The target was a bacterial STAS domain-containing protein.

Target sequence: MTRSASNPLQLPKELTYRQGRDCLLRLRPLVTGHADAQVVLDASAVKVFDSAALAVLLACRRAAQEVGKQLIVEGLPKGLQSMAVLYGVDGLLMPAPVPDAAATAQQG

Starting nanobody, numbered sequentially along the chain: QLQLVESGGGLVQAGGSLRLSCTASGSASDMGWFRQGPGKEREFVAYILSSNGRTYYADSVKGRFTISRDNAKNTLYLQMNSLKSEDTAVYYCAAYDPDDTNSFVWGKGTRVTVSS

In silico complex, binder last:
């Protein structure tokens, strides 16, 4: 038994328009008051969702930025990742890996 | 079926104190207090994590309010000191239910009125 680290904050299994406001009311103060500069949200339990899930994640990201913290979202289910791409917010929620130093591909 | 019942609200003069209680009728993990003032949206007051007991406070109440929890009585408290008229609100207990759908559950609230 390893208890979950106090670092990750869990998202609920259902995160639709029905849960979105209450979910954000809970998460916002935990994000802004977090001890660490990086705040991790664990989305791996999310099974039932709609676009409200993206709204909650973006609101948490804004809340973290307001206090100088970085929001990291882990475990996004594939459907939610696809939805983020569809709505054009994947770059905000799933940041790109560090670029390679391989800008030398133009060499012959 | 987690249920939360608040008590302890009332009328108090500015500068006074009140202690709110919230008794849970089932398993609750994280618990907190929220409030809704006249014509305002519900806002965060204080929260306590079940995992490590860490507490969080809204800036407007830091130094005046203290959240605490008695696990043996399954009861959450909010000690409110140095009350101001802007603290007038319905105060809601809330708890995270870890056993079902990770639902966030609300009590029906207790009214606090601070007169000047």
């Amino acid at each position: 038994m390893t208890r979950s680290a106090s670092n990750p904050l869990q998202l609920p299994k259902e995160l639709t328009y029905r849960q979105g406001r209450d979910c954000l009311l809970r998460l916002r103060p935990l994000v802004t008051g977090h001890a660490d500069a990086q705040v991790v949200l664990d989305a791996s339990a999310v099974k039932v969702f709609d676009s409200a899930a993206l709204a909650v994640l973006l609101a948490c990201r804004r809340a973290a930025q307001e206090v100088g913290k970085q929001l990291i979202v882990e475990g996004l289910p594939k459907g939610l990742q696809s939805m983020a791409v569809l709505y054009g917010v994947d770059g905000l929620l799933m940041p790109a890996p560090v670029p390679d130093a391989a800008a030398t591909a133009q060499q012959g | 079926q987690l249920q939360l019942v608040e008590s302890g609200g009332g009328l108090v003069q500015a500068g006074g104190s009140l202690r709110l209680s919230c008794t849970a009728s089932g398993s609750a993990s994280d618990m907190g207090w929220f409030r809704q003032g006249p014509g305002k949206e519900r806002e965060f007051v204080a929260y306590i994590l079940s995992s490590n007991g860490r507490t969080y406070y809204a800036d407007s109440v830091k130094g005046r309010f203290t959240i605490s929890r008695d696990n043996a009585k399954n009861t959450l408290y909010l000690q409110m000191n140095s009350l101001k008229s802007e603290d007038t609100a319905v105060y809601y207990c809330a708890a995270y239910d870890p056993d079902d759908t990770n639902s966030f559950v609300w009590g029906k609230g207790t009214r606090v009125t601070v007169s000047s």

All structures and binding effects here are a model's plausible guesses, not measurements.

The first mutant changed Y to K at position 96, in the binder's CDR3 loop, where the tyrosine lay against target R26. Its predicted affinity came out far behind the starting design's. No reliable binding pose emerged, perhaps because a positive charge had replaced an aromatic ring beside the positive arginine.

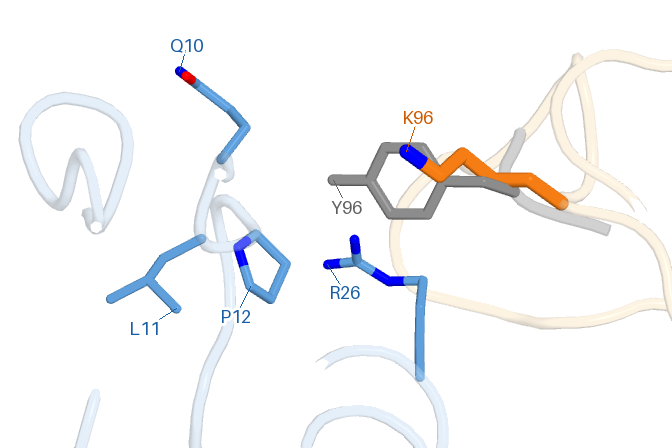
Y to K at position 96, with the old side chain gray, the new one orange, and target Q10, L11, P12 and R26 blue. Dashes in these pictures mark polar contacts in a single prediction; only those that persist from model to model count as bonds in the text.

N to Y at position 102 replaced a CDR3 residue resting on target P12. This was predicted to leave the binder holding the target less tightly. The mutant could not be placed with confidence, and the ring may have been too bulky for that target loop.

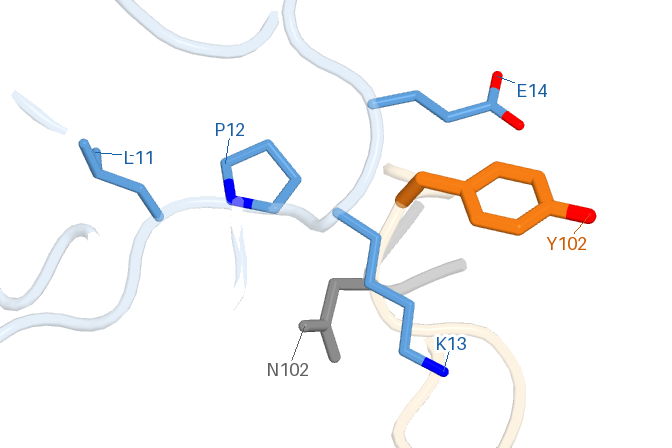
N to Y at position 102, overlaid on the earlier pose near target P12, K13 and E14.

Y to R at position 56 altered the end of CDR2, where the tyrosine met target L30 and G33. The computed binding outlook was strongly negative. The pose became uncertain, plausibly because a flexible, charged side chain covered this nonpolar helix surface poorly.

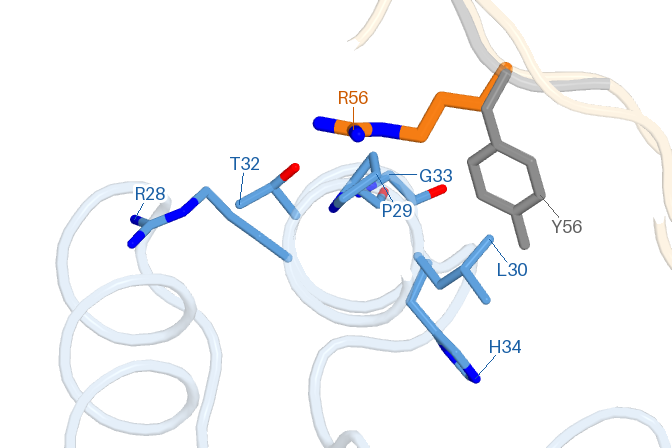
Y to R at position 56, overlaid on the earlier pose near target P29, L30 and G33.

D to F at position 30, in CDR1, replaced an aspartate that formed a salt bridge with target R26. If this substitution were made, binding would be expected to suffer severely. No dependable complex was modelled, suggesting that a ring could not stand in for the negative charge.

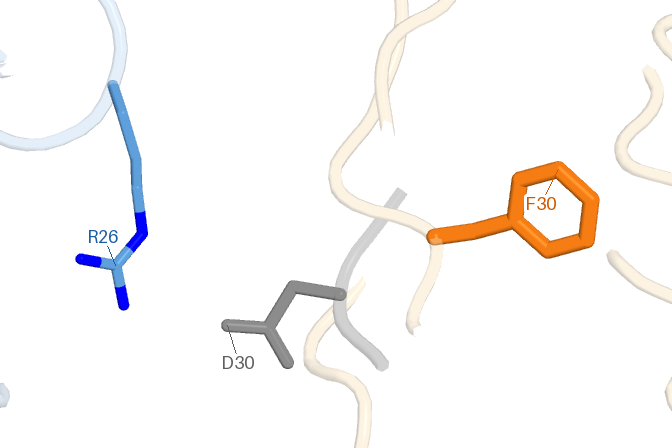
D to F at position 30, overlaid on the earlier pose near target R26.

S to N at position 51 changed a CDR2 serine that grazed target R3. Following the substitution, the complex showed greatly impaired predicted binding. Its arrangement was uncertain, and the faint original contact did not explain the loss.

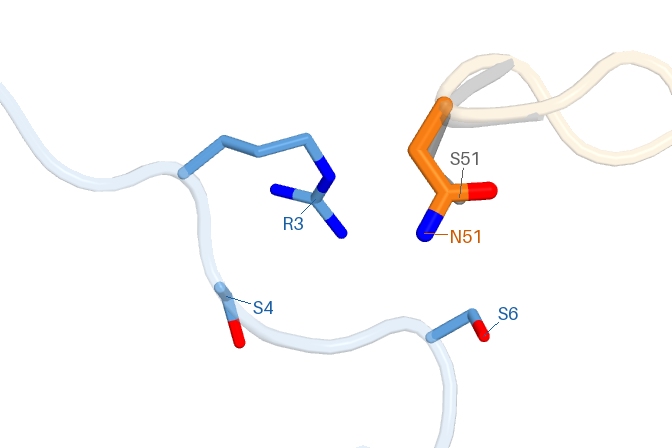
S to N at position 51, overlaid on the earlier pose near target R3, S4 and S6.

R to H at position 54 replaced a CDR2 arginine that brushed target H34 and A35. Predicted binding was about flat against the working design, still the starting sequence, so R54 stayed. The histidine made no consistent contact, and binder L49 lost its packing against target L30. The arginine seemed to contribute little.

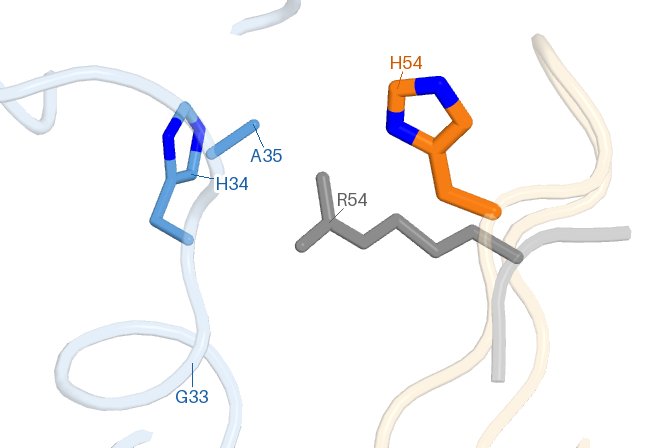
R to H at position 54, near target G33, H34 and A35.

N to Y at position 52, also in CDR2, changed a residue in marginal contact with target S6. The mutant's predicted affinity came out ahead, and it became the working design. The tyrosine found no lasting partner on the target, so the contacts left the gain unexplained.

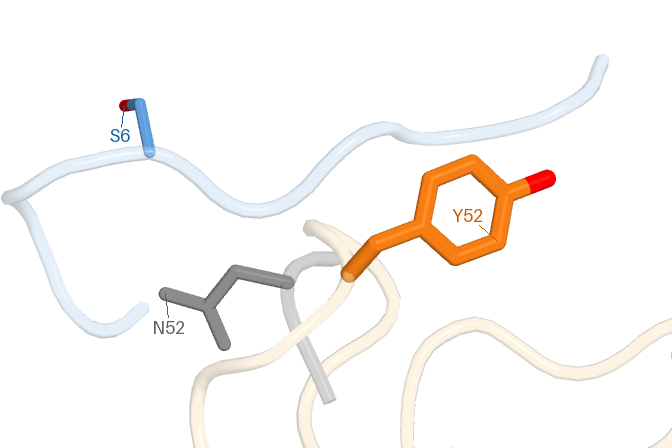
N to Y at position 52, near target S6.

P to D at position 98 replaced a CDR3 proline that skimmed target Q10, P12 and K13. The mutant was predicted to hold the target less tightly, and the proline was kept. The aspartate made no stable contact, and the pose shifted. Binder N102 gained packing against target P12 and Q19, as did binder S103 against target D22. However, hydrogen bonds from binder Y47 to target R26 and from binder Y96 to the backbone of target Q10 disappeared. Proline's rigidity may have helped position the loop.

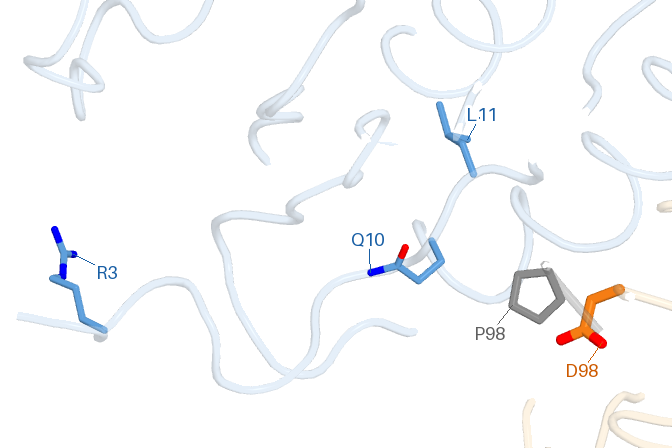
P to D at position 98, near target R3, Q10 and L11.

Y to Q at position 47 changed a framework tyrosine that hydrogen-bonded to target R26 and pressed against both R26 and L30. The modelled outlook for binding was much poorer. No convincing pose remained. Glutamine can form hydrogen bonds, but presumably could not supply the ring's broad packing surface.

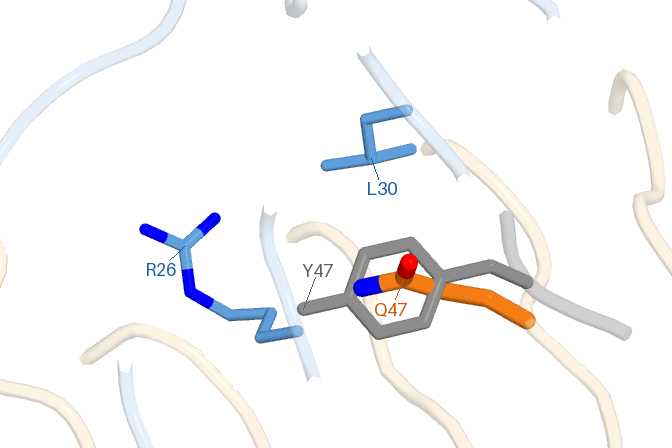
Y to Q at position 47, near target R26 and L30.

Y to N at position 96 replaced the tyrosine beside target R26, which in the working design also hydrogen-bonded to the backbone of target Q10. If it were made, this substitution would be expected to weaken binding greatly. The mutant had no trustworthy pose. Since asparagine is neutral, loss of the ring seemed a better explanation than charge repulsion alone for both this and the lysine result.

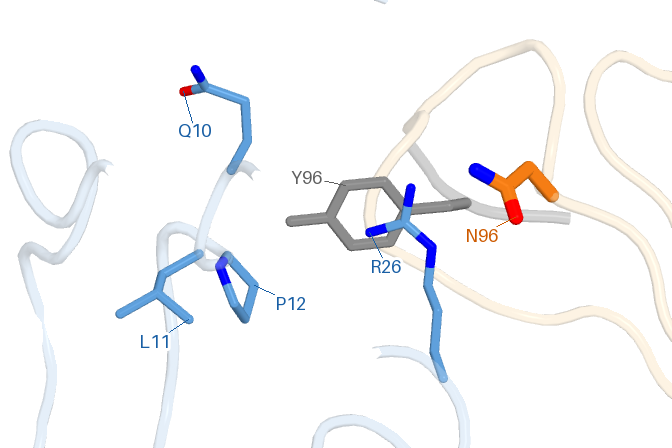
Y to N at position 96, near target Q10, P12 and R26.

T to N at position 101 altered a CDR3 threonine in light contact with target E14 and Q19. Following this change, computed binding was sharply impaired. The binder's placement became unreliable, which those slight contacts did not account for.

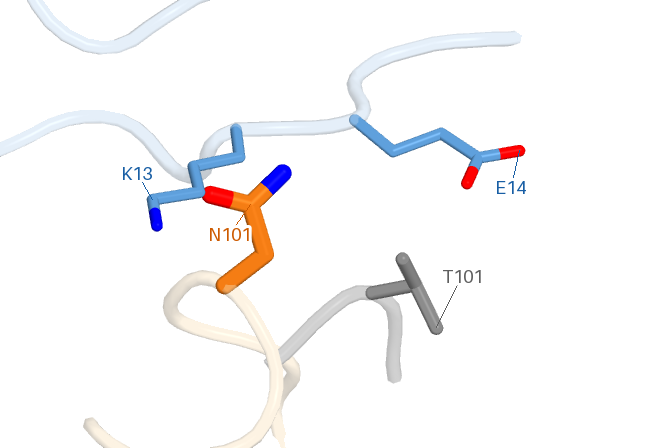
T to N at position 101, overlaid on the earlier pose near target K13 and E14.

T to Y at position 101 replaced the same threonine, at the fringe of target E14 and Q19, with an aromatic residue. Predicted binding was far down against the working design. Again no clear pose emerged. Both replacements lacked threonine's compact, beta-branched shape, which may have supported the loop's conformation.

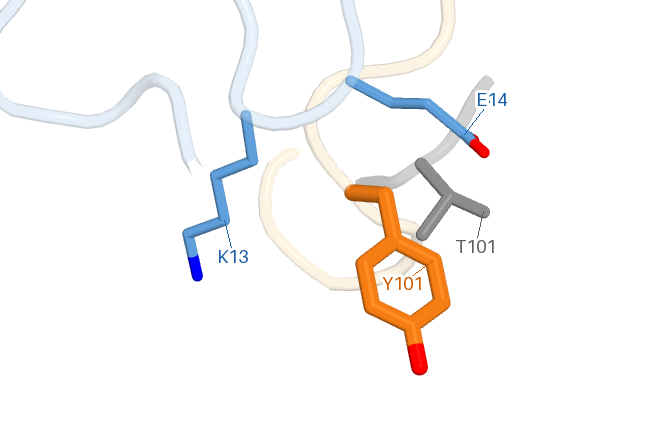
T to Y at position 101, near target K13 and E14.

D to E at position 30 lengthened the acidic side chain paired with target R26. Set against the working design, the mutant's predicted affinity came out ahead, and E30 was carried forward with Y52. The salt bridge persisted, and binder R54 gained packing against target A35. Unlike phenylalanine, glutamate preserved the charge, and its extra reach may have eased the pairing.

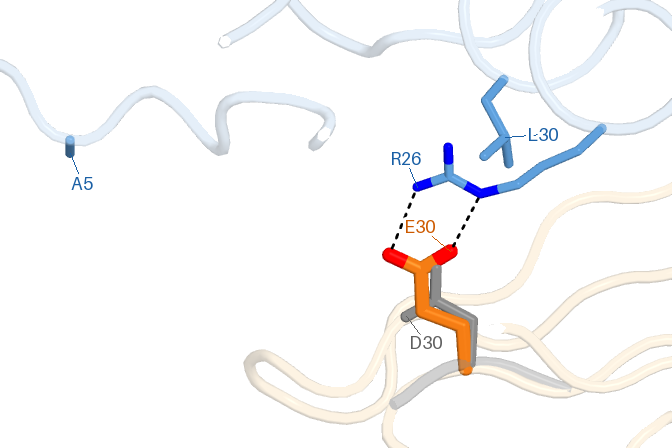
D to E at position 30, near target A5, R26 and L30.

Y to D at position 96 put an acid in place of the ring, which now lay against target P12 and R26. This was predicted to leave the binder holding on far less tightly, and it was not kept. The model gave no dependable pose. A charge complementary to the arginine apparently could not make up for the lost aromatic packing.

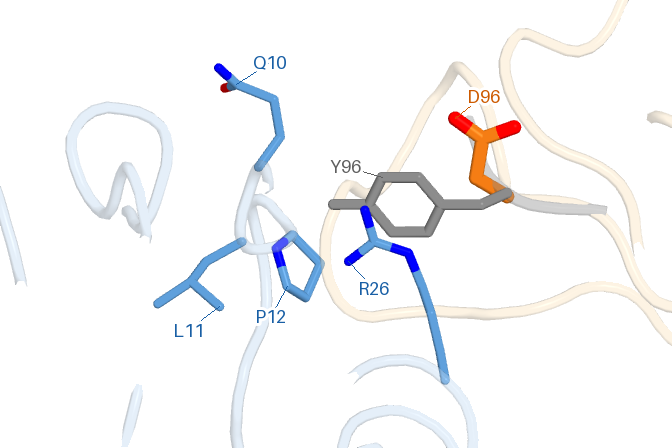
Y to D at position 96, overlaid on the earlier pose near target Q10, P12 and R26.

D to Y at position 100 changed a CDR3 residue with no persistent target contact. The predicted binding outlook was positive, and Y100 joined the working design. The tyrosine had no consistent contact either, but binder N102 gained packing against target P12 and hydrogen bonds to the backbone of target K13 and E14. The benefit was plausibly indirect, through a change in loop shape.

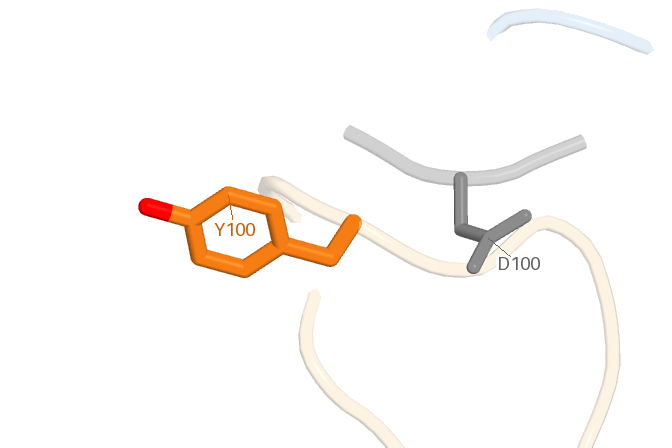
D to Y at position 100, with no target residue near enough to be drawn.

Y to D at position 96 was then tried in this updated design, where the tyrosine rested on target R26. If it were made here, binding would be expected to be badly compromised. The pose was again unresolved, suggesting that the ring was still needed, and Y96 stayed.

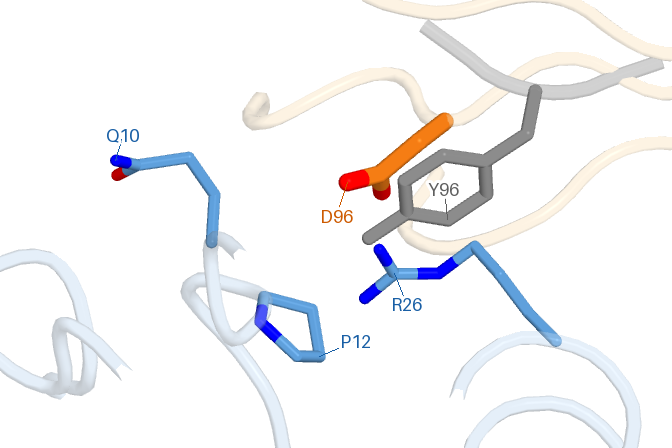
Y to D at position 96, near target Q10, P12 and R26.

The best design combined D to E at position 30, N to Y at position 52 and D to Y at position 100. It was predicted to bind far better than the start, with a confidently modelled interface.

Final sequence: QLQLVESGGGLVQAGGSLRLSCTASGSASEMGWFRQGPGKEREFVAYILSSYGRTYYADSVKGRFTISRDNAKNTLYLQMNSLKSEDTAVYYCAAYDPDYTNSFVWGKGTRVTVSS

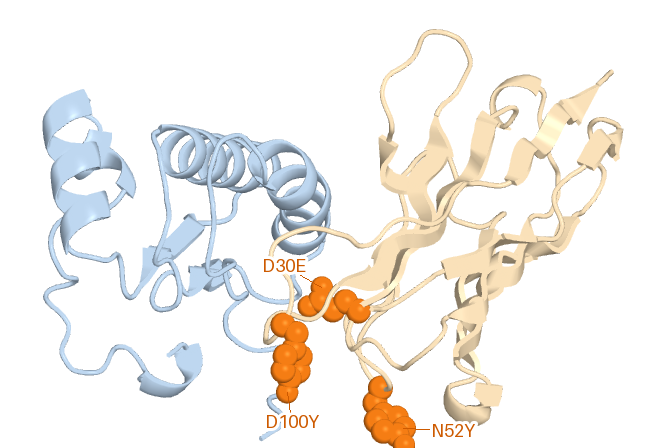
The final complex, with the target pale blue, the binder pale orange and the substituted side chains as orange spheres.

Overall, the predictions favored a binder that surrounded target R26 with an acid at position 30, preferably glutamate, and tyrosines at 47 and 96. Aromatic and nonpolar side chains covered the neighboring helical surface: binder Y47, L49 and Y56 met target L30, binder F44 met target P29, and binder F34, F104 and W106 met target L25. Binder W106 and the F104 backbone also hydrogen-bonded to target D22. Of these covering residues, only Y47 and Y56 were tested by substitution.

Along the target loop from Q10 to E14, the predictions favored a rigid P98, a compact T101 and a small, hydrogen-bonding N102 in the binder. They also favored tyrosines at 52 and 100, although neither gained a steady contact of its own. They argued against trading interface rings for polar or charged side chains, removing the acid at 30, adding bulk at 101 or 102, or assuming that lightly contacting binder residues such as S51 and P98 were free to change.